The target was a ribbon-helix-helix domain-containing protein from Pseudoalteromonas. Its site was a mostly helical surface on which aliphatic side chains lay among polar and charged ones, and its partner was a helical minibinder of 79 residues.

Target sequence: MCELYASQSPLLYRVSKKSIRIQGVVTSLALENQIWQVLEEIASQESLTVPQFIATLYQESIERHGKVENLASLLRVSCLTYLLNSTKSKSGSGSNELLHSTDNKL

Starting binder sequence: SREIDRAIEELLREVEGAESVEEAARYVSEMARRMGMSVEEFAEETREYVLARLGERPELYVPLMLAVQEALREAAAAQ

This is the structural model for those sequences.
């Protein structure tokens, strides 16, 4: 049927559901495949598994804000933030400090 | 510029339709060429576009920035 075939949207945003154990509690997460891909990249750079990274971020967010109402949204924002930082132009004067200064000024 | 902003907005729609990161990266590289820019220059414009809009539906910009990341990786490998 058309609805089934229409739900076969391009793979970049196809949703995959995974069960993640956080502090002994199993949490089900449905995220776009590109989000899982970015989470793998972040976790790898931190020498963590994806579940370990998610659990760490979740715990830090609980400590800071007392609650995480939408873990998927937190993860998507975190992934965007990571990509914005990791795609900064590299040049002889393009250090992270210079780019952060520019962001703060405007 | 408004011309670059329009290019990025068109690119967002093309990236949304992509079936792989590699296909999406090709769209980025093609748009950079159309704008007369290196991939690196276009990536900086794209970053600035997204930074100015951080409060607006981050899920819309993740595929774009993934595509930009891959296009940058491909450009670096070609050097």
């Amino acid at each position: 049927m058309c609805e089934l075939y229409a739900s076969q949207s391009p793979l970049l945003y196809r949703v995959s559901k995974k069960s993640i154990r956080i502090q002994g509690v199993v949490t089900s997460l449905a995220l776009e495949n590109q989000i899982w891909q970015v989470l793998e990249e972040i976790a790898s750079q931190e020498s963590l598994t994806v579940p370990q990274f998610i659990a760490t971020l979740y715990q830090e967010s609980i400590e800071r804000h007392g609650k995480v109402e939408n873990l998927a949204s937190l993860l998507r924002v975190s992934c965007l933030t990571y990509l914005l930082n990791s795609t900064k132009s590299k040049s002889g004067s393009g250090s992270n400090e210079l780019l952060h200064s520019t962001d703060n000024k405007l | 510029s408004r011309e670059i902003d329009r290019a990025i907005e068109e690119l967002l729609r093309e990236v949304e339709g992509a079936e792989s990161v590699e296909e999406a990266a090709r769209y980025v590289s093609e748009m950079a060429r159309r704008m007369g820019m290196s991939v690196e220059e276009f990536a900086e414009e794209t970053r600035e576009y997204v930074l100015a809009r951080l409060g607006e539906r981050p899920e819309l910009y993740v595929p774009l920035m993934l595509a930009v990341q891959e296009a940058l990786r491909e450009a670096a490998a070609a050097q």

At the start, binder helices 3 and 4 supplied most of the interface, covering the target's Leu80, Leu83, Leu84 and Thr87 and reaching across to Gln34, Ile35 and Val38. Each round edited the best design so far, called the template, and was judged against it. Every gain, loss and neutral result described here, like every structure, was computed rather than measured.

## Round 1: Gly17 and Arg47

The double edit p.Gly17Leu/p.Arg47Asp scored far below the template. In helix 3, Arg47 had hydrogen-bonded to the backbone of target Leu84 and rested against Thr87 and Lys88, while Gly17 in helix 1 had no regular target partner. The variant could not be placed reliably. Aspartate may have been too short, and could not donate that bond, but either edit could have been responsible.

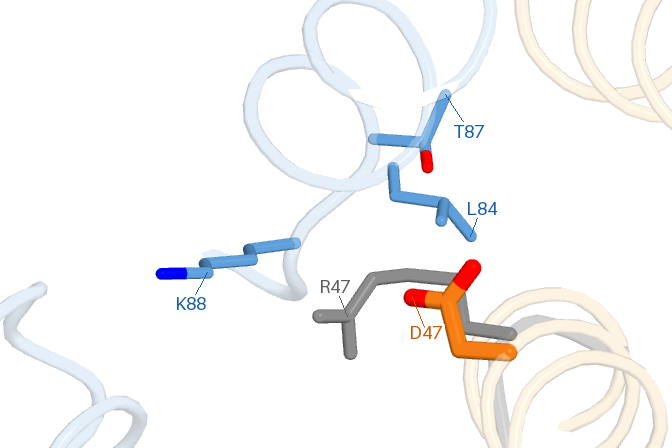
The p.Arg47Asp edit overlaid on the template pose near target Leu84, Thr87 and Lys88, with the old side chain gray, the new one orange and target residues blue. Dashes in these pictures mark polar contacts in a single prediction; the text counts only contacts that most of the models share.

## Round 2: Glu19

The edit p.Glu19Trp was predicted to be strongly deleterious. This loop glutamate had only grazed target Pro10 and Leu11, yet with tryptophan no dependable complex emerged. Such slight contacts explained little, although a bulky indole may have been hard to accommodate at the rim of the interface.

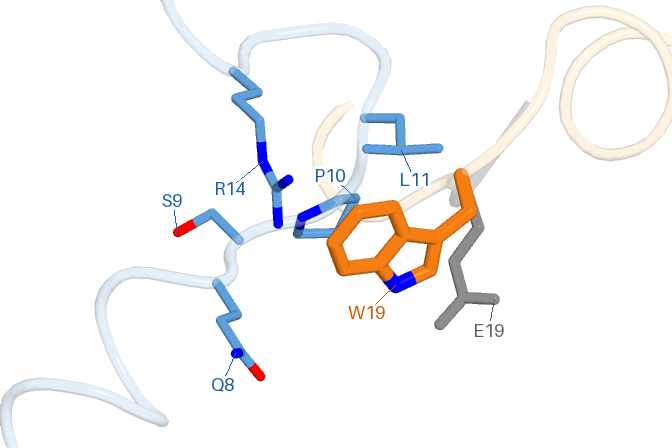
The p.Glu19Trp edit overlaid on the template pose, with target Gln8, Ser9, Pro10, Leu11 and Arg14.

## Round 3: Val68

With p.Val68Ser, the design ranked far worse. Valine in helix 4 had leaned on target Thr87, whereas the serine variant had no well-defined binding mode. Serine offers little nonpolar surface to a threonine methyl group, so weaker packing was a plausible cause.

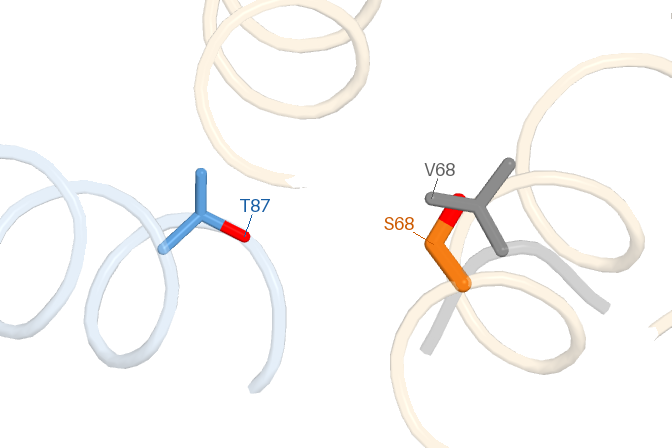
The p.Val68Ser edit beside target Thr87.

## Round 4: Leu54

The edit p.Leu54Ile was predicted to be beneficial and entered the template. Leucine in helix 3 had merely brushed target Leu80 and Leu84. Isoleucine settled against Leu84, and binder Pro58 gained contact with target Arg76. Because the two side chains are isomers, the benefit probably came from shape, with branching closer to the backbone fitting this leucine-rich surface better.

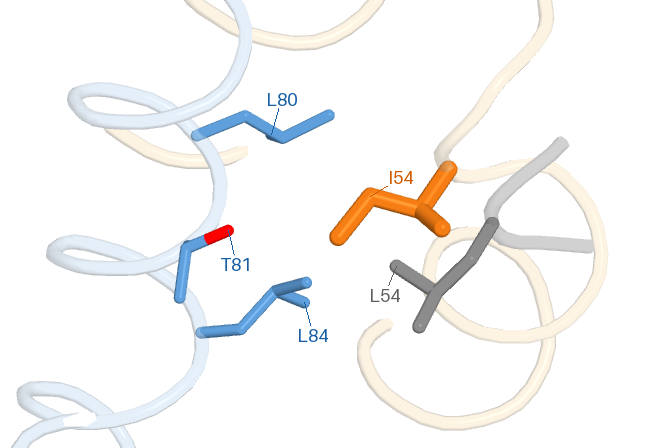
The p.Leu54Ile edit facing target Leu80, Thr81 and Leu84.

## Round 5: Ala67

The p.Ala67Gly variant scored far below the new template. Neither residue engaged the target steadily. Elsewhere, binder Val62 lost target Leu80, binder Pro63 traded target Gln34 for Leu12, and the backbone of binder Ala18 gained a hydrogen bond to target Ser9. Glycine favors helices much less than alanine does and may have loosened helix 4.

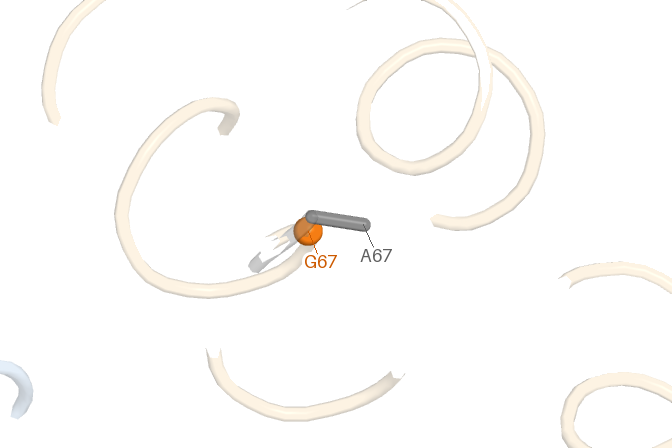
The p.Ala67Gly edit, with no target residue near enough to draw.

## Round 6: Pro58 and Tyr61

Together, p.Pro58Glu/p.Tyr61Gly were predicted to be neutral and were not kept. In helix 4, proline had touched target Arg76 and Val77, while glutamate touched Val77 and Leu80. The tyrosine's packing against target Leu80 dwindled to a marginal contact with glycine. Either both changes were tolerated or one offset the other.

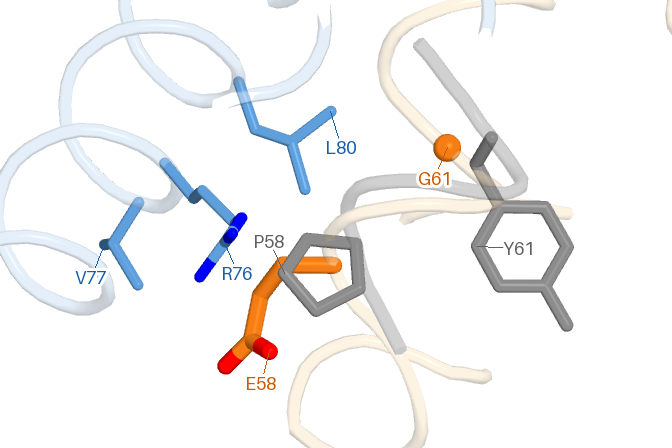
The p.Pro58Glu/p.Tyr61Gly edits with target Arg76, Val77 and Leu80.

## Round 7: Arg47 and Leu51

The pair p.Arg47Leu/p.Leu51Met ranked far worse. Leu47 still met target Leu84 but lacked arginine's hydrogen bond and its reach to Thr87 and Lys88. Position 51, formerly just touching Leu84, now made a backbone hydrogen bond to target Lys105. The binder had shifted, gaining a salt bridge from its Glu44 to target Lys88 while pulling its Val50 away from target Leu80 and Leu84. The new contacts apparently did not repay the lost ones, though neither edit was tested alone.

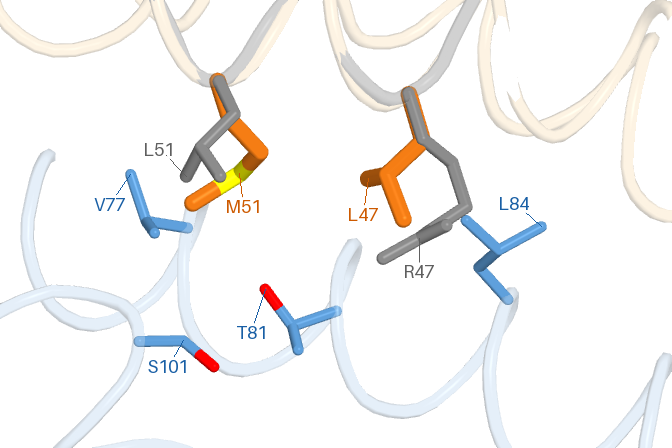
The p.Arg47Leu/p.Leu51Met edits, with the old binder overlaid on the new pose near target Val77, Thr81, Leu84 and Ser101.

## Round 8: Ser20 and Arg47

For p.Ser20Asp/p.Arg47Pro, the prediction was strongly deleterious. Loop residue Ser20 had made no lasting target contact, whereas Arg47 had engaged target Leu84, Thr87 and Lys88. No trustworthy arrangement remained. Proline lacks a backbone amide hydrogen and could have distorted helix 3, although a contribution from Asp20 could not be excluded.

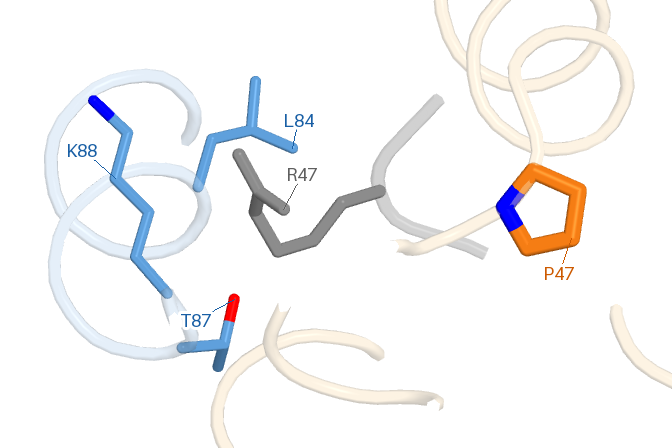
The p.Arg47Pro edit overlaid on the template pose, with target Leu84, Thr87 and Lys88.

## Round 9: Glu44 and Val50

The combination p.Glu44Gln/p.Val50Met scored far below the template. Both positions lay in helix 3, where Glu44 had skimmed target Ser89 and Val50 had nestled against Leu80 and Leu84. The variant's placement was uncertain. The longer methionine may have crowded those leucines, but its effect was inseparable from the loss of charge at position 44.

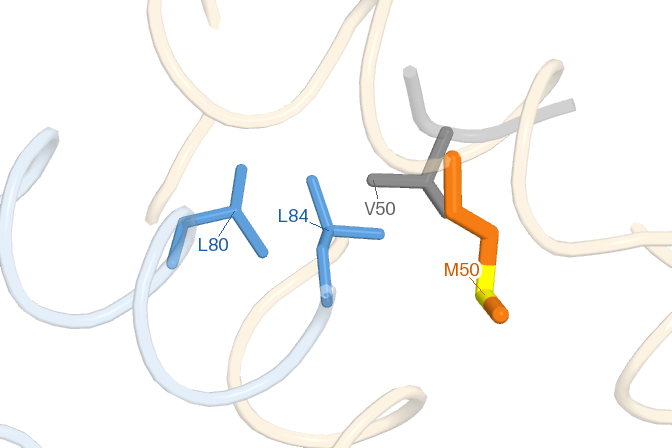
The p.Val50Met edit overlaid on the template pose beside target Leu80 and Leu84.

## Round 10: Val50

On its own, p.Val50Ala was predicted to be strongly deleterious. Valine's contact with target Leu80 and Leu84 gave way to a complex that could not be modelled with confidence. Removing two methyl groups probably left a gap in the hydrophobic packing.

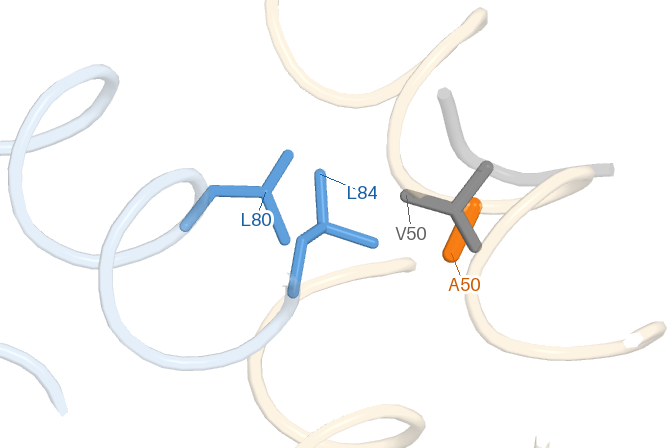
The p.Val50Ala edit overlaid on the template pose beside target Leu80 and Leu84.

## Round 11: Val62

The edit p.Val62Ser ranked far worse than the template. From helix 4, valine had bridged target Ile35 and Leu80, residues far apart in sequence. The serine variant found no convincing position on the target. A small hydroxyl-bearing side chain was presumably ill suited here, since it would shed water without gaining a hydrogen bond from either aliphatic side chain.

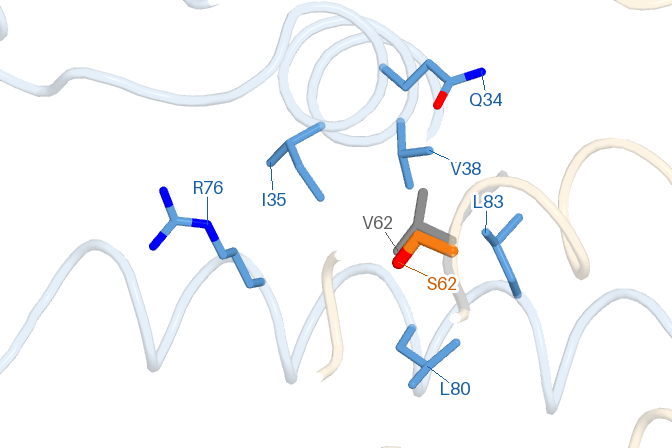
The p.Val62Ser edit overlaid on the template pose among target Gln34, Ile35, Val38, Arg76, Leu80 and Leu83.

## Round 12: Val50

With p.Val50Ile, the design scored far below the template. Where valine had fitted against target Leu80 and Leu84, a single extra carbon left the binding mode unresolved. Taken with the alanine result, this suggested a narrow tolerance for size, which hydrophobic character alone could not satisfy.

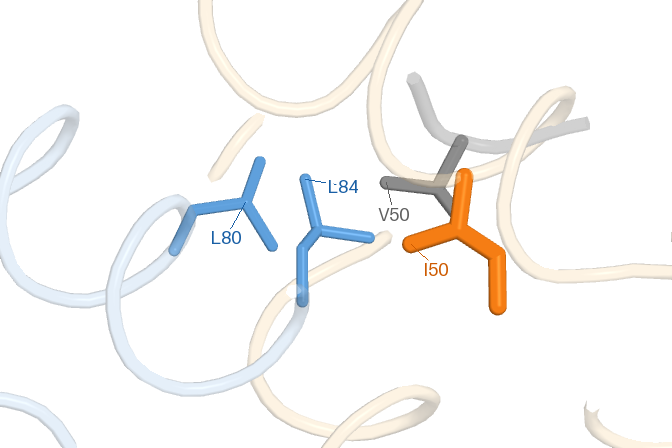
The p.Val50Ile edit overlaid on the template pose beside target Leu80 and Leu84.

## Round 13: Glu48

The p.Glu48Arg variant ranked better and became the template. Neither side chain at this helix 3 position held a steady target contact. Elsewhere, binder Glu16, Ile54 and Glu59 gained contacts with target Tyr13, Leu80 and Glu32, respectively, while binder Pro63 lost target Gln34. The charge reversal seemed to act indirectly, and the contacts did not reveal how.

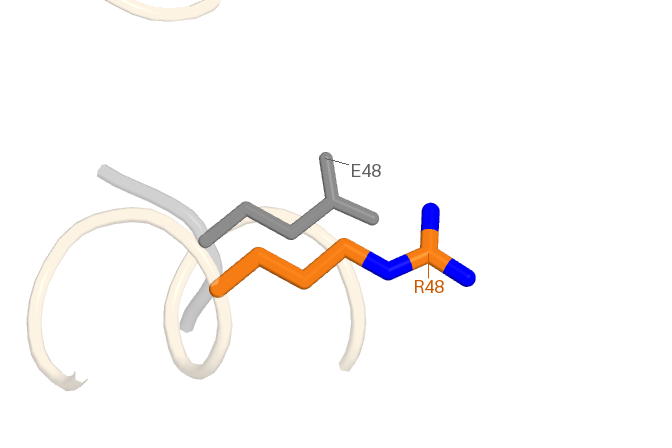
The p.Glu48Arg edit, with no target residue near enough to draw.

## Round 14: Glu59

The edit p.Glu59Phe was predicted to be strongly deleterious. Glutamate in helix 4 had lain against target Glu32 and Arg76, and phenylalanine retained only Arg76. Binder Pro58 and Pro63 lost target Arg76 and Leu12, respectively, although binder Gln69 and Arg73 gained polar links to target Glu41. An aromatic ring may have been a poor match for the charged surroundings of position 59.

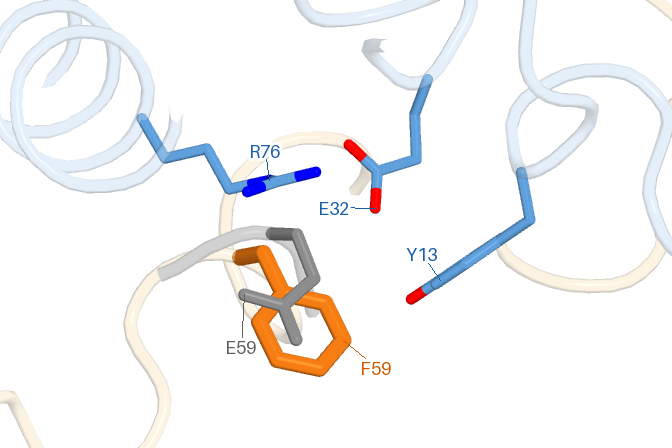
The p.Glu59Phe edit with target Tyr13, Glu32 and Arg76.

## Round 15: Arg47

The p.Arg47His variant ranked about level with the template, so arginine stayed. In this template, arginine touched target Leu84, Thr87 and Lys88 and hydrogen-bonded to Thr87. Histidine touched Leu84 and Lys88 and bonded to the Leu84 backbone. Unlike the aspartate, leucine and proline side chains tried earlier in paired edits, it can donate a hydrogen bond, which may explain why it was tolerated.

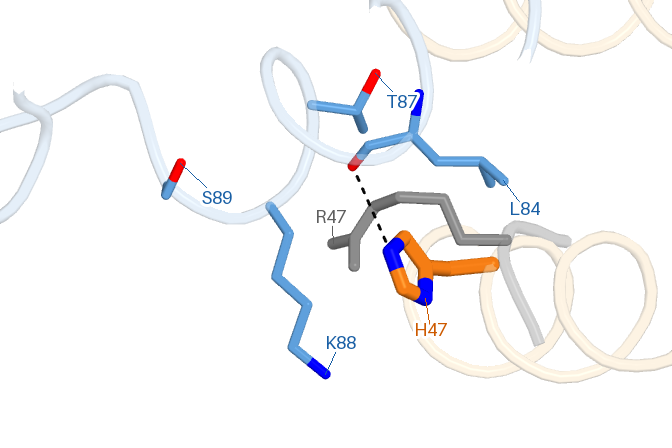
The p.Arg47His edit with target Leu84, Thr87, Lys88 and Ser89.

## Round 16: Glu59

The edit p.Glu59Thr scored below the template. Like phenylalanine, threonine kept target Arg76 and lost Glu32. Binder Arg73 again gained a salt bridge to target Glu41, but binder contacts with target Leu11 and Tyr13 fell away. Glutamate's length or charge may have helped to orient the binder, though its nearness to the like-charged Glu32 argued against a simple electrostatic explanation.

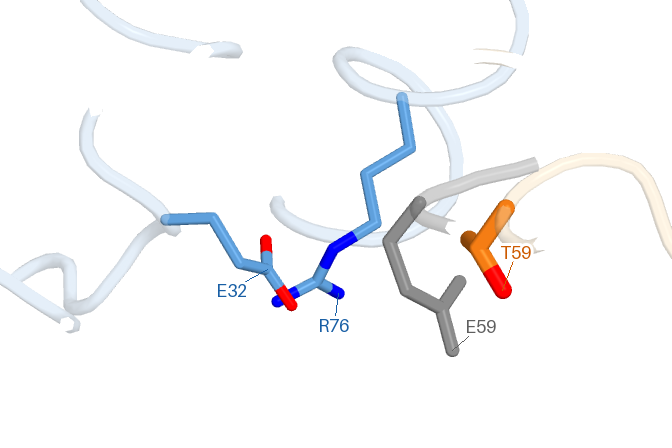
The p.Glu59Thr edit with target Glu32 and Arg76.

## Round 17: Leu51

The edit p.Leu51Glu was predicted to be neutral and was not carried forward. Both side chains lay against target Leu84. Glutamate's methylene groups could plausibly supply that contact while its carboxylate stayed in water, suggesting that this helix 3 position did not need a large hydrophobic residue.

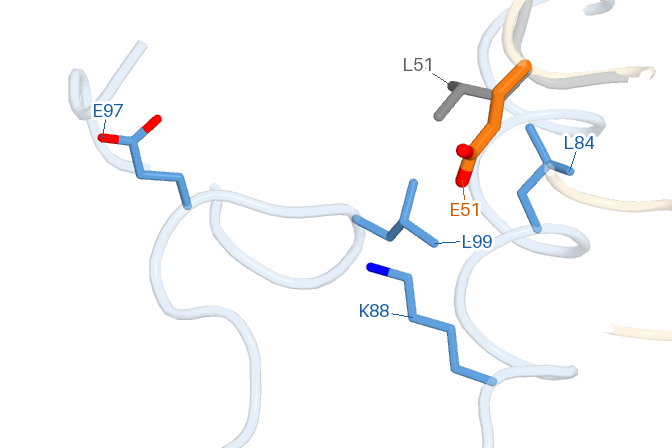
The p.Leu51Glu edit with target Leu84, Lys88, Glu97 and Leu99.

## Round 18: Leu51 and Pro63

The pair p.Leu51Ala/p.Pro63Ile scored above the template and was kept. Alanine retained only a trace of leucine's contact with target Leu84. In helix 4, proline had met target Leu12 and Tyr13, whereas isoleucine spanned Leu11, Leu12 and Gln34. Among other rearrangements, binder Ala18 formed a main-chain hydrogen bond with target Leu11. Isoleucine may have helped by adding nonpolar surface and restoring a backbone amide hydrogen, but the gain belonged to the two edits together.

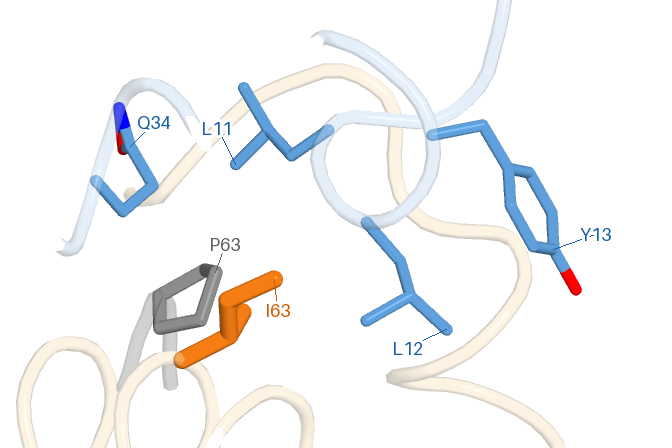
The p.Pro63Ile edit with target Leu11, Leu12, Tyr13 and Gln34.

## The resulting design

The best design carried p.Glu48Arg/p.Leu51Ala/p.Leu54Ile/p.Pro63Ile. It ranked far better than the start, and its interface was predicted with confidence.

Final binder sequence: SREIDRAIEELLREVEGAESVEEAARYVSEMARRMGMSVEEFAEETRRYVAARIGERPELYVILMLAVQEALREAAAAQ

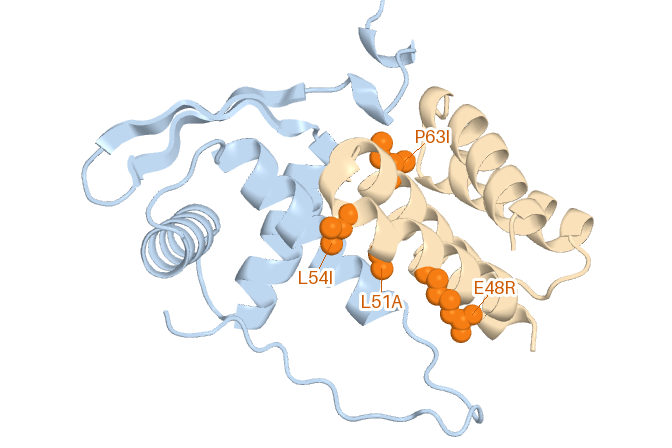
The whole final complex, with the target pale blue, the binder pale orange and side chains that differ from the start as orange spheres.

The predictions favored a closely fitted hydrophobic face against target Leu80, Leu83 and Leu84, extending to Ile35 and Val38. On the binder, this meant valine at position 50, isoleucine over leucine at 54 and a nonpolar residue such as valine at 62, supported by the unedited Met65 and Leu66. A second patch, around target Leu11 to Arg14, was met by binder Glu16, Ala18, Glu19 and Ile63, the last favored in company with Ala51. Among polar binder residues, the predictions preferred arginine or histidine at 47, glutamate at 59 and, away from direct contact, arginine at 48.

They disfavored shrinking or enlarging Val50, serine at 62 or 68, tryptophan at 19, phenylalanine or threonine at 59, and glycine at 67. Aspartate, leucine and proline at 47 also fared badly, though each was tried only alongside another edit. Overall, the modelled target favored aliphatic side chains of the right size and shape, presented on intact helices and bordered by long polar residues.